# Mutations in a minibinder against an archaeal peptidyl-prolyl cis-trans isomerase

The target was a peptidyl-prolyl cis-trans isomerase from Archaea.

Target sequence: MTEAEVGDTVKVDFKGTLNDGTVFDATEEEPIEFVVGDGTIIPAFEKAVVGMSPEETKSITVPSEEAYGEYQKELVQAIDKEQVPKDVELEVGQQVLVGATQDDAMPFTVADVKENEIILDGNHPLAGQDLNFEITLVEVNKKEN

Starting binder sequence: RRLDEPPILYVLGEDGITGFLVDDLAEVVEMVRREFERYARYPPVSDERDAVLEEFRAFRRRR

Backbone model:
Amino acid sequence: MTEAEVGDTVKVDFKGTLNDGTVFDATEEEPIEFVVGDGTIIPAFEKAVVGMSPEETKSITVPSEEAYGEYQKELVQAIDKEQVPKDVELEVGQQVLVGATQDDAMPFTVADVKENEIILDGNHPLAGQDLNFEITLVEVNKKEN
Amino acid sequence: RRLDEPPILYVLGEDGITGFLVDDLAEVVEMVRREFERYARYPPVSDERDAVLEEFRAFRRRR
């Protein structure tokens, strides 16, 4: 009996997909390793691992409210292209930082480059997305001593 | 805070980081900050969701 419990160190393989089938994340050659209950993993994912046995596979869906939240239109803002220096070229999909200093800056994605505006999107890339995980427990190391 | 200056937009280029002032973003930057602080409890399962920050850090490490 080697079921995963809070406090155990586990190794897990996973594949994460959006509802349209897009893979947003997955393990490759190495499983991820974490201590169950230490708060380093999305709570719903961690909860699914509790009670799993090695080699067991479980599928869960994490609704956006429990993941990275709803998409928020108020986090999208246009800037006037005249503010962009002529030697700076911004492309759709490019990520930039905005803030008082580099260390305090928040990430934005260039969502669109229009005739007179650049559209910046401050939403998390997975905002508004339900996350579908296929989770395989690879190993359980009990942390009792 | 007494000095409310416009935020700087930082772009990573081939030769380093370029910054320039942008009007009209201070409020939305604070809104984005609140969202990131709210999600600080849900770190990425296998990688950093802060891809822009990691690109800047990786660039600096190579130099």

All structures and outcomes were computed, and none was confirmed by experiment.

## 1. V28T, R49A and V52F

The V28T/R49A/V52F variant was predicted to bind about as well as the starting design. Binder T28 kept the valine's contacts with target L75, Q77 and F108 and added a hydrogen bond to Q77. Binder F52 reached beyond target Q95 to P107 and P125, while shortening binder R49 exchanged contact with target H124 for D25. Gains and losses may have cancelled, and the starting design was retained.

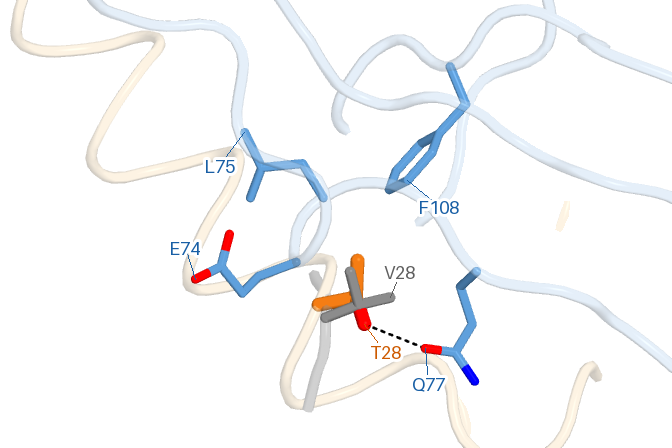
V28T near target E74, L75, Q77 and F108, with the old side chain gray, the new one orange and target residues blue. Dashes in these pictures mark polar contacts in a single prediction; the text counts only contacts that most of the models share.

## 2. R33F, V45A and F56M

In the prediction, the R33F/V45A/F56M variant seemed to bind less strongly than the starting design. Binder F33 still touched target M106 but could not replace the arginine's salt bridge and hydrogen bond with target D104. Binder A45 lost the valine's hydrophobic contacts with target F14, I41, F45 and F133, whereas binder M56 stayed against target L97. Either loss could explain the decline, and the mutations were discarded.

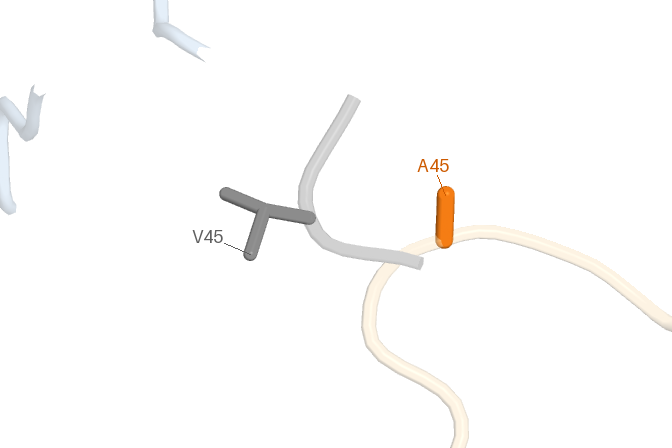
V45A, with the old binder superimposed on the new pose and no target residue near enough to draw.

## 3. L21F, D23G and P43S

The computed verdict on L21F, D23G and P43S was that they were inconsequential. Binder position 21 only grazed target Q83 with either side chain, and binder G23 lost a backbone hydrogen bond to that residue. Binder S43 replaced the proline's packing against target T40 with a hydrogen bond between backbones. These modest exchanges may have balanced, and none was kept.

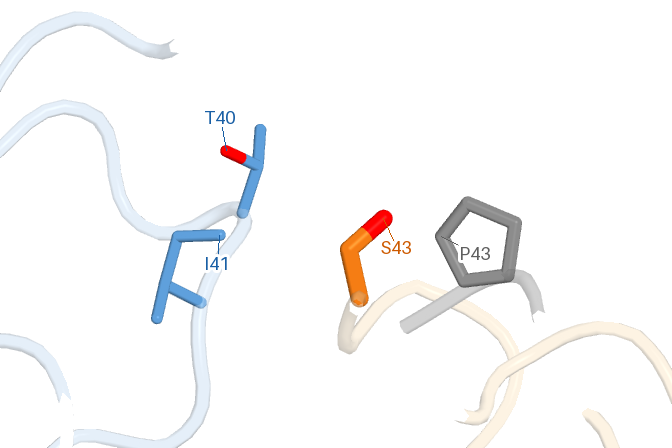
P43S near target T40 and I41, with the old binder superimposed on the new pose.

## 4. R33M, Y42D and R49K

Introducing R33M, Y42D and R49K gave a steep decline in predicted binding. In the starting design, binder R33 paired with target D104, binder Y42 lay against target I42 and P43, and binder R49 touched target H124. The variant could not be placed reliably, so its contacts were unknown. Removing a salt bridge and putting a charge beside nonpolar residues were both possible causes. The variant was set aside.

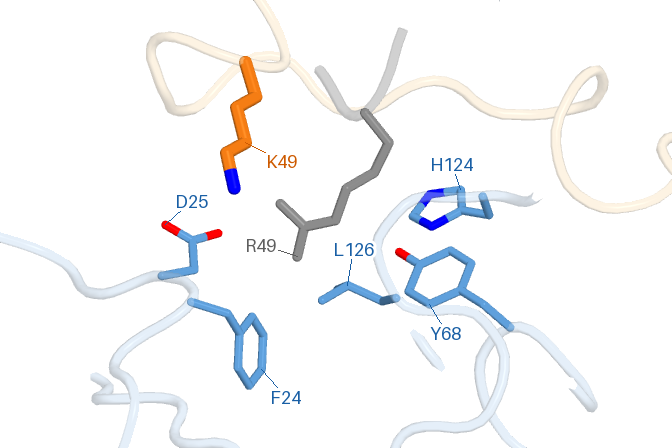
R49K near target F24, D25, Y68 and H124, with the variant superimposed on the earlier pose.

## 5. I17L, F20L and L53E

Were the binder to take on I17L, F20L and L53E, the predicted result would be a large loss of binding. Binder I17 had contacted target Q102, binder F20 had covered target Q83, V84 and P85, and binder L53 had met target L97. No dependable binding arrangement emerged. Loss of the aromatic ring or a new carboxylate near target L97 may have contributed, and the starting design remained the best so far.

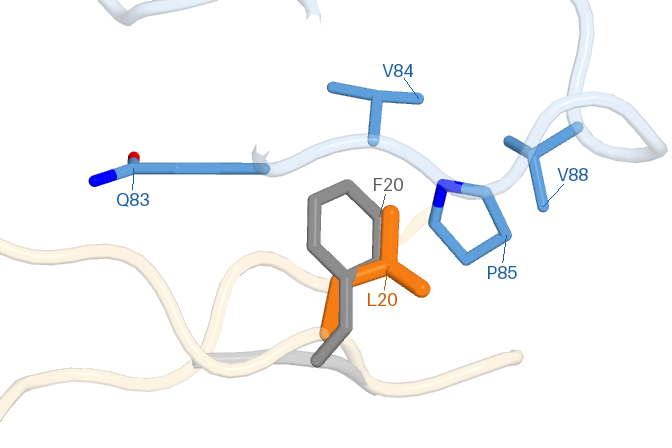
F20L near target Q83, V84, P85 and V88.

## 6. P7L, I8T and L25M

The P7L/I8T/L25M variant was predicted to bind better than the starting design. Binder M25 kept contact with target Q77, I79 and V98 and also reached F108 and L120, suggesting that a long, flexible side chain suited this hydrophobic patch. Binder L7 added target A100 to the proline's contacts with V98 and G99. Binder T8 preserved the backbone hydrogen bond to target G99. No mutation could be credited alone, and all three were carried forward.

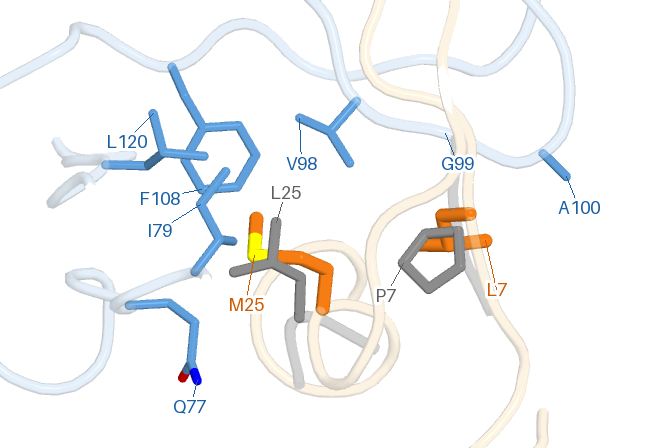
L25M and P7L near target Q77, I79, V98, G99, A100, F108 and L120.

## 7. Y39E, L53Y and R57I

As modelled, the Y39E/L53Y/R57I variant seemed to bind about as strongly as the best design so far. Binder Y39 had hydrogen-bonded to the backbone of target Y68 and G69; the glutamate lost these bonds and rested against target Y68 and H124. Binder Y53 maintained contact with target L97, and binder R57 had only a marginal contact with target D103 to lose. The hydrogen bonds appeared dispensable in this combination, but the mutations were not adopted.

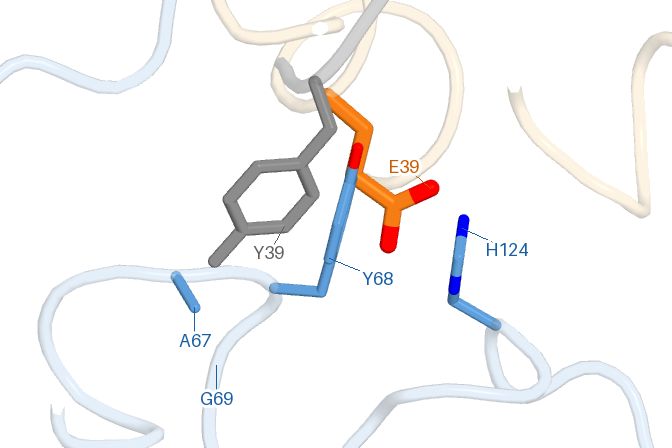
Y39E near target A67, Y68, G69 and H124.

## 8. L7V, Y10V and E48D

The combination of L7V, Y10V and E48D was computed to be detrimental. Binder V10 retained the backbone hydrogen bond to target L97, but lost the tyrosine's packing against target L97, T101, Q102 and A105 and its hydrogen bond to the Q102 backbone. Binder V7 kept the leucine's partners, and binder E48 had scarcely reached target Q95. Removal of the tyrosine was therefore the likeliest cause, and the variant was dropped.

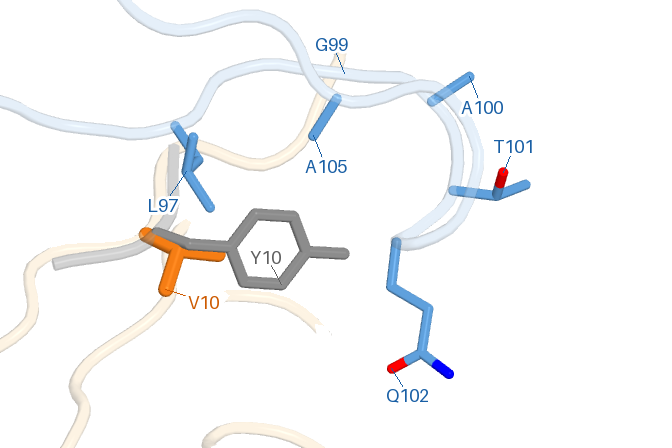
Y10V near target L97, T101, Q102 and A105.

## 9. Y42G, P44Q and F56Y

Introducing Y42G, P44Q and F56Y produced no appreciable shift in predicted binding. Binder G42 gave up contacts with target I42, P43 and Y68, while binder Q44 kept target I32 but lost F14 and I41. Binder Y56 remained against target L97. The contacts did not explain why these losses cost so little. The design from trial 6 was retained.

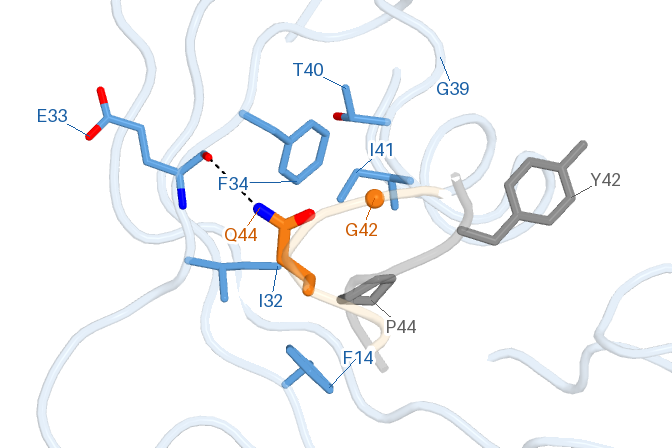
P44Q and Y42G near target F14, I32, T40 and I41.

## 10. R41A, Y42D and V52F

With R41A, Y42D and V52F in the binder, the expected result was an improvement in binding. Binder V52 had touched only target Q95; the phenylalanine also packed against target P107, H124 and P125, and its backbone hydrogen-bonded to Q95. Binder A41 and D42 made no stable target contacts.

The larger ring offered a plausible explanation, although V52F had brought no net gain with different partners in trial 1. Y42D had appeared in the much poorer variant of trial 4 but was evidently tolerated here. All three mutations were carried forward.

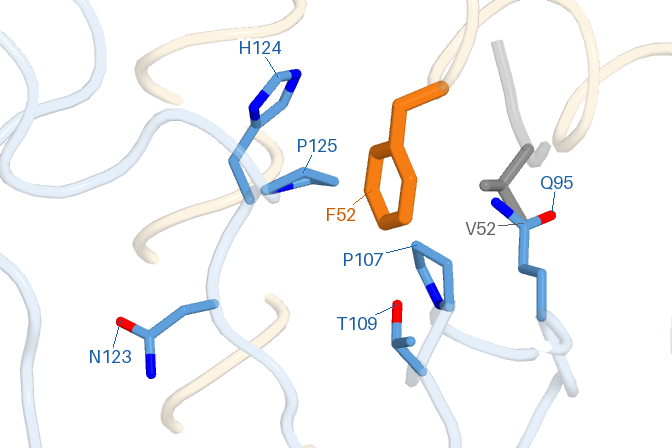
V52F near target Q95, P107, H124 and P125, with the old binder superimposed on the new pose.

## 11. Y39L, E55V and F56Y

The Y39L/E55V/F56Y variant was predicted to bind worse than the best design so far. Binder L39 still touched target Y68 and H124, and binder V55 still touched target Q95. Binder Y56 kept target L97 and P107 but lost M106 and a backbone hydrogen bond to Q95. F56Y had been tolerated in trial 9, before those two interactions had formed, so any cost may have depended on context. The mutations were discarded.

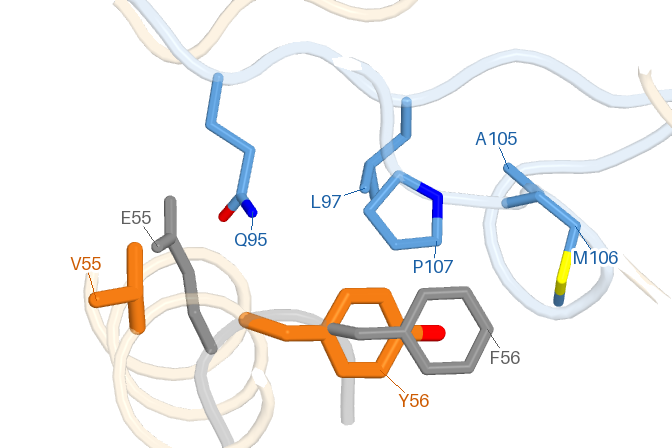
F56Y and E55V near target Q95, L97, M106 and P107.

## 12. D23S, P44F and F52V

The D23S/P44F/F52V variant appeared, by prediction, to bind less strongly than the best design so far. Returning binder position 52 to valine removed contacts with target P107, H124 and P125 and the hydrogen bond to Q95. Binder S23 gained a hydrogen bond to target Q83, and binder F44 exchanged target A67 and Y68 for F14, I32, I41 and I42. The decline despite these new contacts supported a role for binder F52 without isolating it. The variant was not kept.

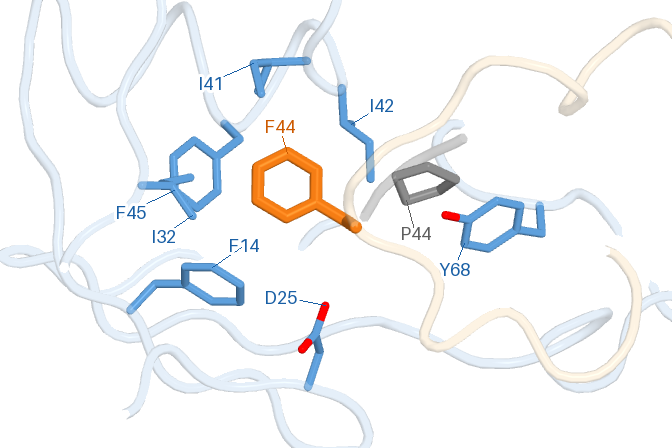
P44F near target F14, I32, I41 and I42, with the old binder superimposed on the new pose.

## 13. I17V, R49K and F59W

For I17V, R49K and F59W, the computed verdict was unfavorable. Binder R49 by then lay against target F14, formed a salt bridge with D25 and hydrogen-bonded to the A26 backbone. Lysine kept the charge but merely touched target D25, perhaps because it lacks arginine's broad hydrogen-bonding group. Binder W59 stayed on target L97 but lost a backbone hydrogen bond to Q102, against which binder V17 now packed. The best design so far was unchanged.

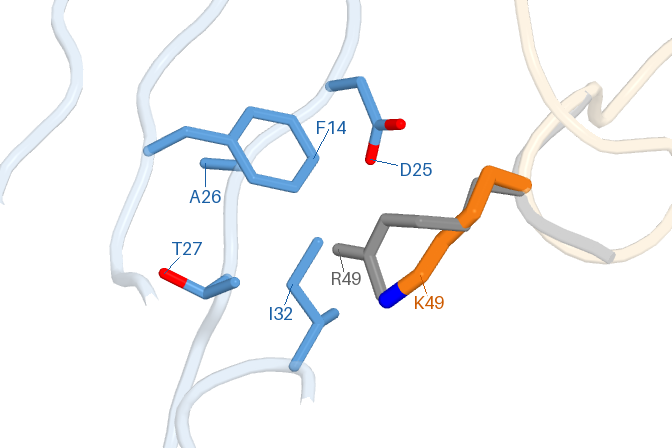
R49K near target F14, D25, A26, T27 and I32.

## 14. L12Q, V22T and Y39Q

Introducing L12Q, V22T and Y39Q led to a decline in predicted binding. Binder T22 largely lost the valine's packing against target I79, possibly because a hydroxyl suited that nonpolar contact poorly. Binder Q39 traded packing against target Y68 and H124 for a hydrogen bond to the Y68 backbone. Binder position 12 stayed at the fringe of target Q94. Either packing loss could have mattered, and the variant was set aside.

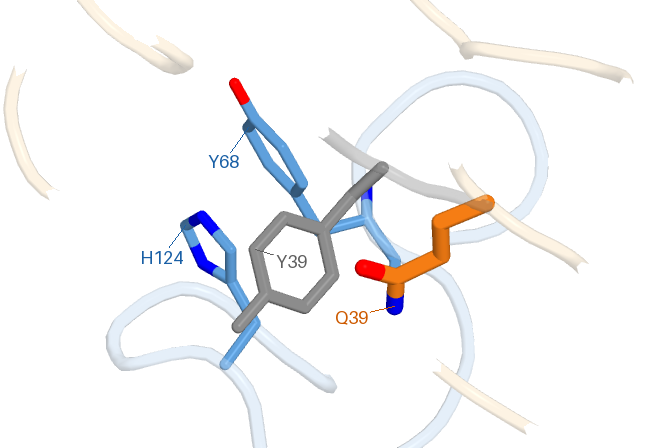
Y39Q near target Y68 and H124.

## 15. V29I, R33M and P44V

Were the binder to acquire V29I, R33M and P44V, a large loss of binding would be expected. Binder M33 stayed against target M106 but lost the salt bridge and hydrogen bond with D104. Binder I29 kept target V98 and F108 but lost M106, and binder V44 exchanged target A67 and Y68 for I42. As in trial 2, loss of the charge pair was a plausible contributor. None of the mutations was retained.

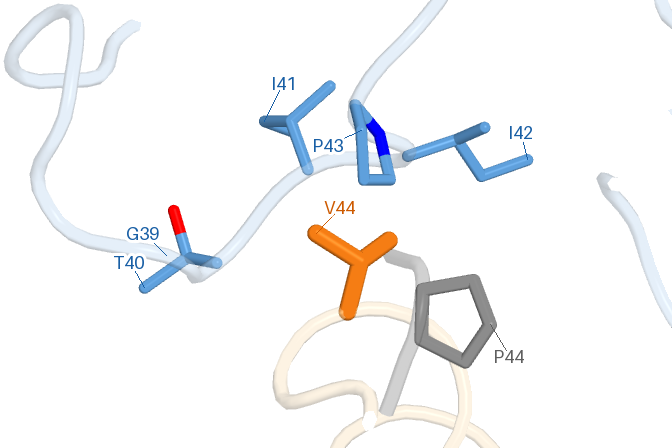
P44V near target T40, I41, I42 and P43, with the old binder superimposed on the new pose.

## 16. L12P, V29A and R33Q

The L12P/V29A/R33Q variant was predicted to bind far worse than the best design so far, and its placement was too uncertain to assign contacts. Binder V29 had packed against target V98, M106 and F108, which alanine would probably cover less well. Glutamine at binder position 33 could not form the salt bridge with target D104, and proline may have disrupted the binder's first strand. The variant was discarded.

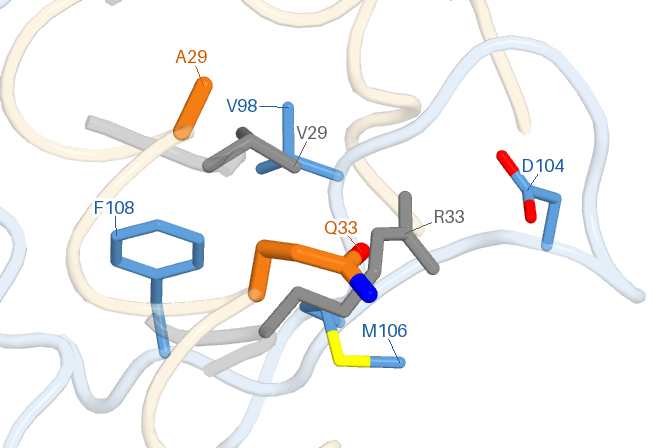
V29A and R33Q near target V98, D104, M106 and F108, with the variant superimposed on the earlier pose.

## Final design and interface preferences

The best design overall came from trial 10 and carried P7L, I8T, L25M, R41A, Y42D and V52F. It was predicted to bind far better than the starting design, with a confidently modelled interface.

Final binder sequence: RRLDEPLTLYVLGEDGITGFLVDDMAEVVEMVRREFERYAADPPVSDERDAFLEEFRAFRRRR

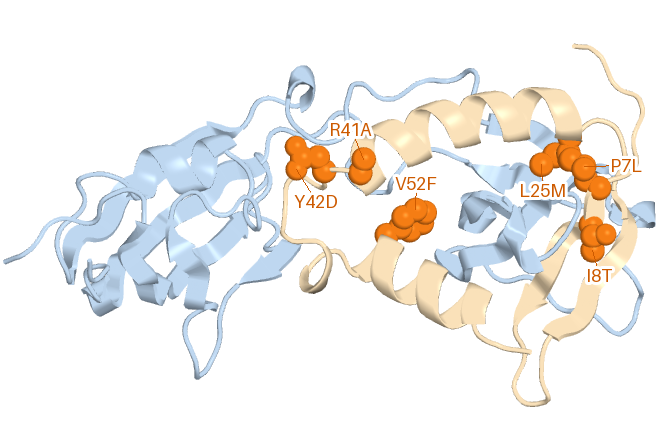
The final complex, with the target pale blue, the binder pale orange and side chains that differ from the start as orange spheres.

The predictions favored a binder strand paired through the backbone at positions 8 and 10 with target G99 and L97, with leucine at binder position 7 and tyrosine at 10 adding packing. Nonpolar binder F20 and V22 covered target I79 and Q83 to P85. On the first helix, binder M25, V28, V29 and V32 met the hydrophobic surface around target V98, M106 and F108, while binder R33 supplied a positive charge for target D104. In the final design, binder Y39 lay against target Y68 and H124, binder R49 paired with target D25, and the aromatic binder residues F52 and F56 covered the surface around target Q95, L97 and P107.

The predictions most consistently disfavored variants that replaced binder R33. They also argued against shrinking binder Y10, F20, V29, V45 or F52, against polar replacements at 22 or 53, and against lysine at 49. Binder positions 41 to 44 tolerated several substitutions. Because every trial combined mutations, these preferences for individual positions remained inferences.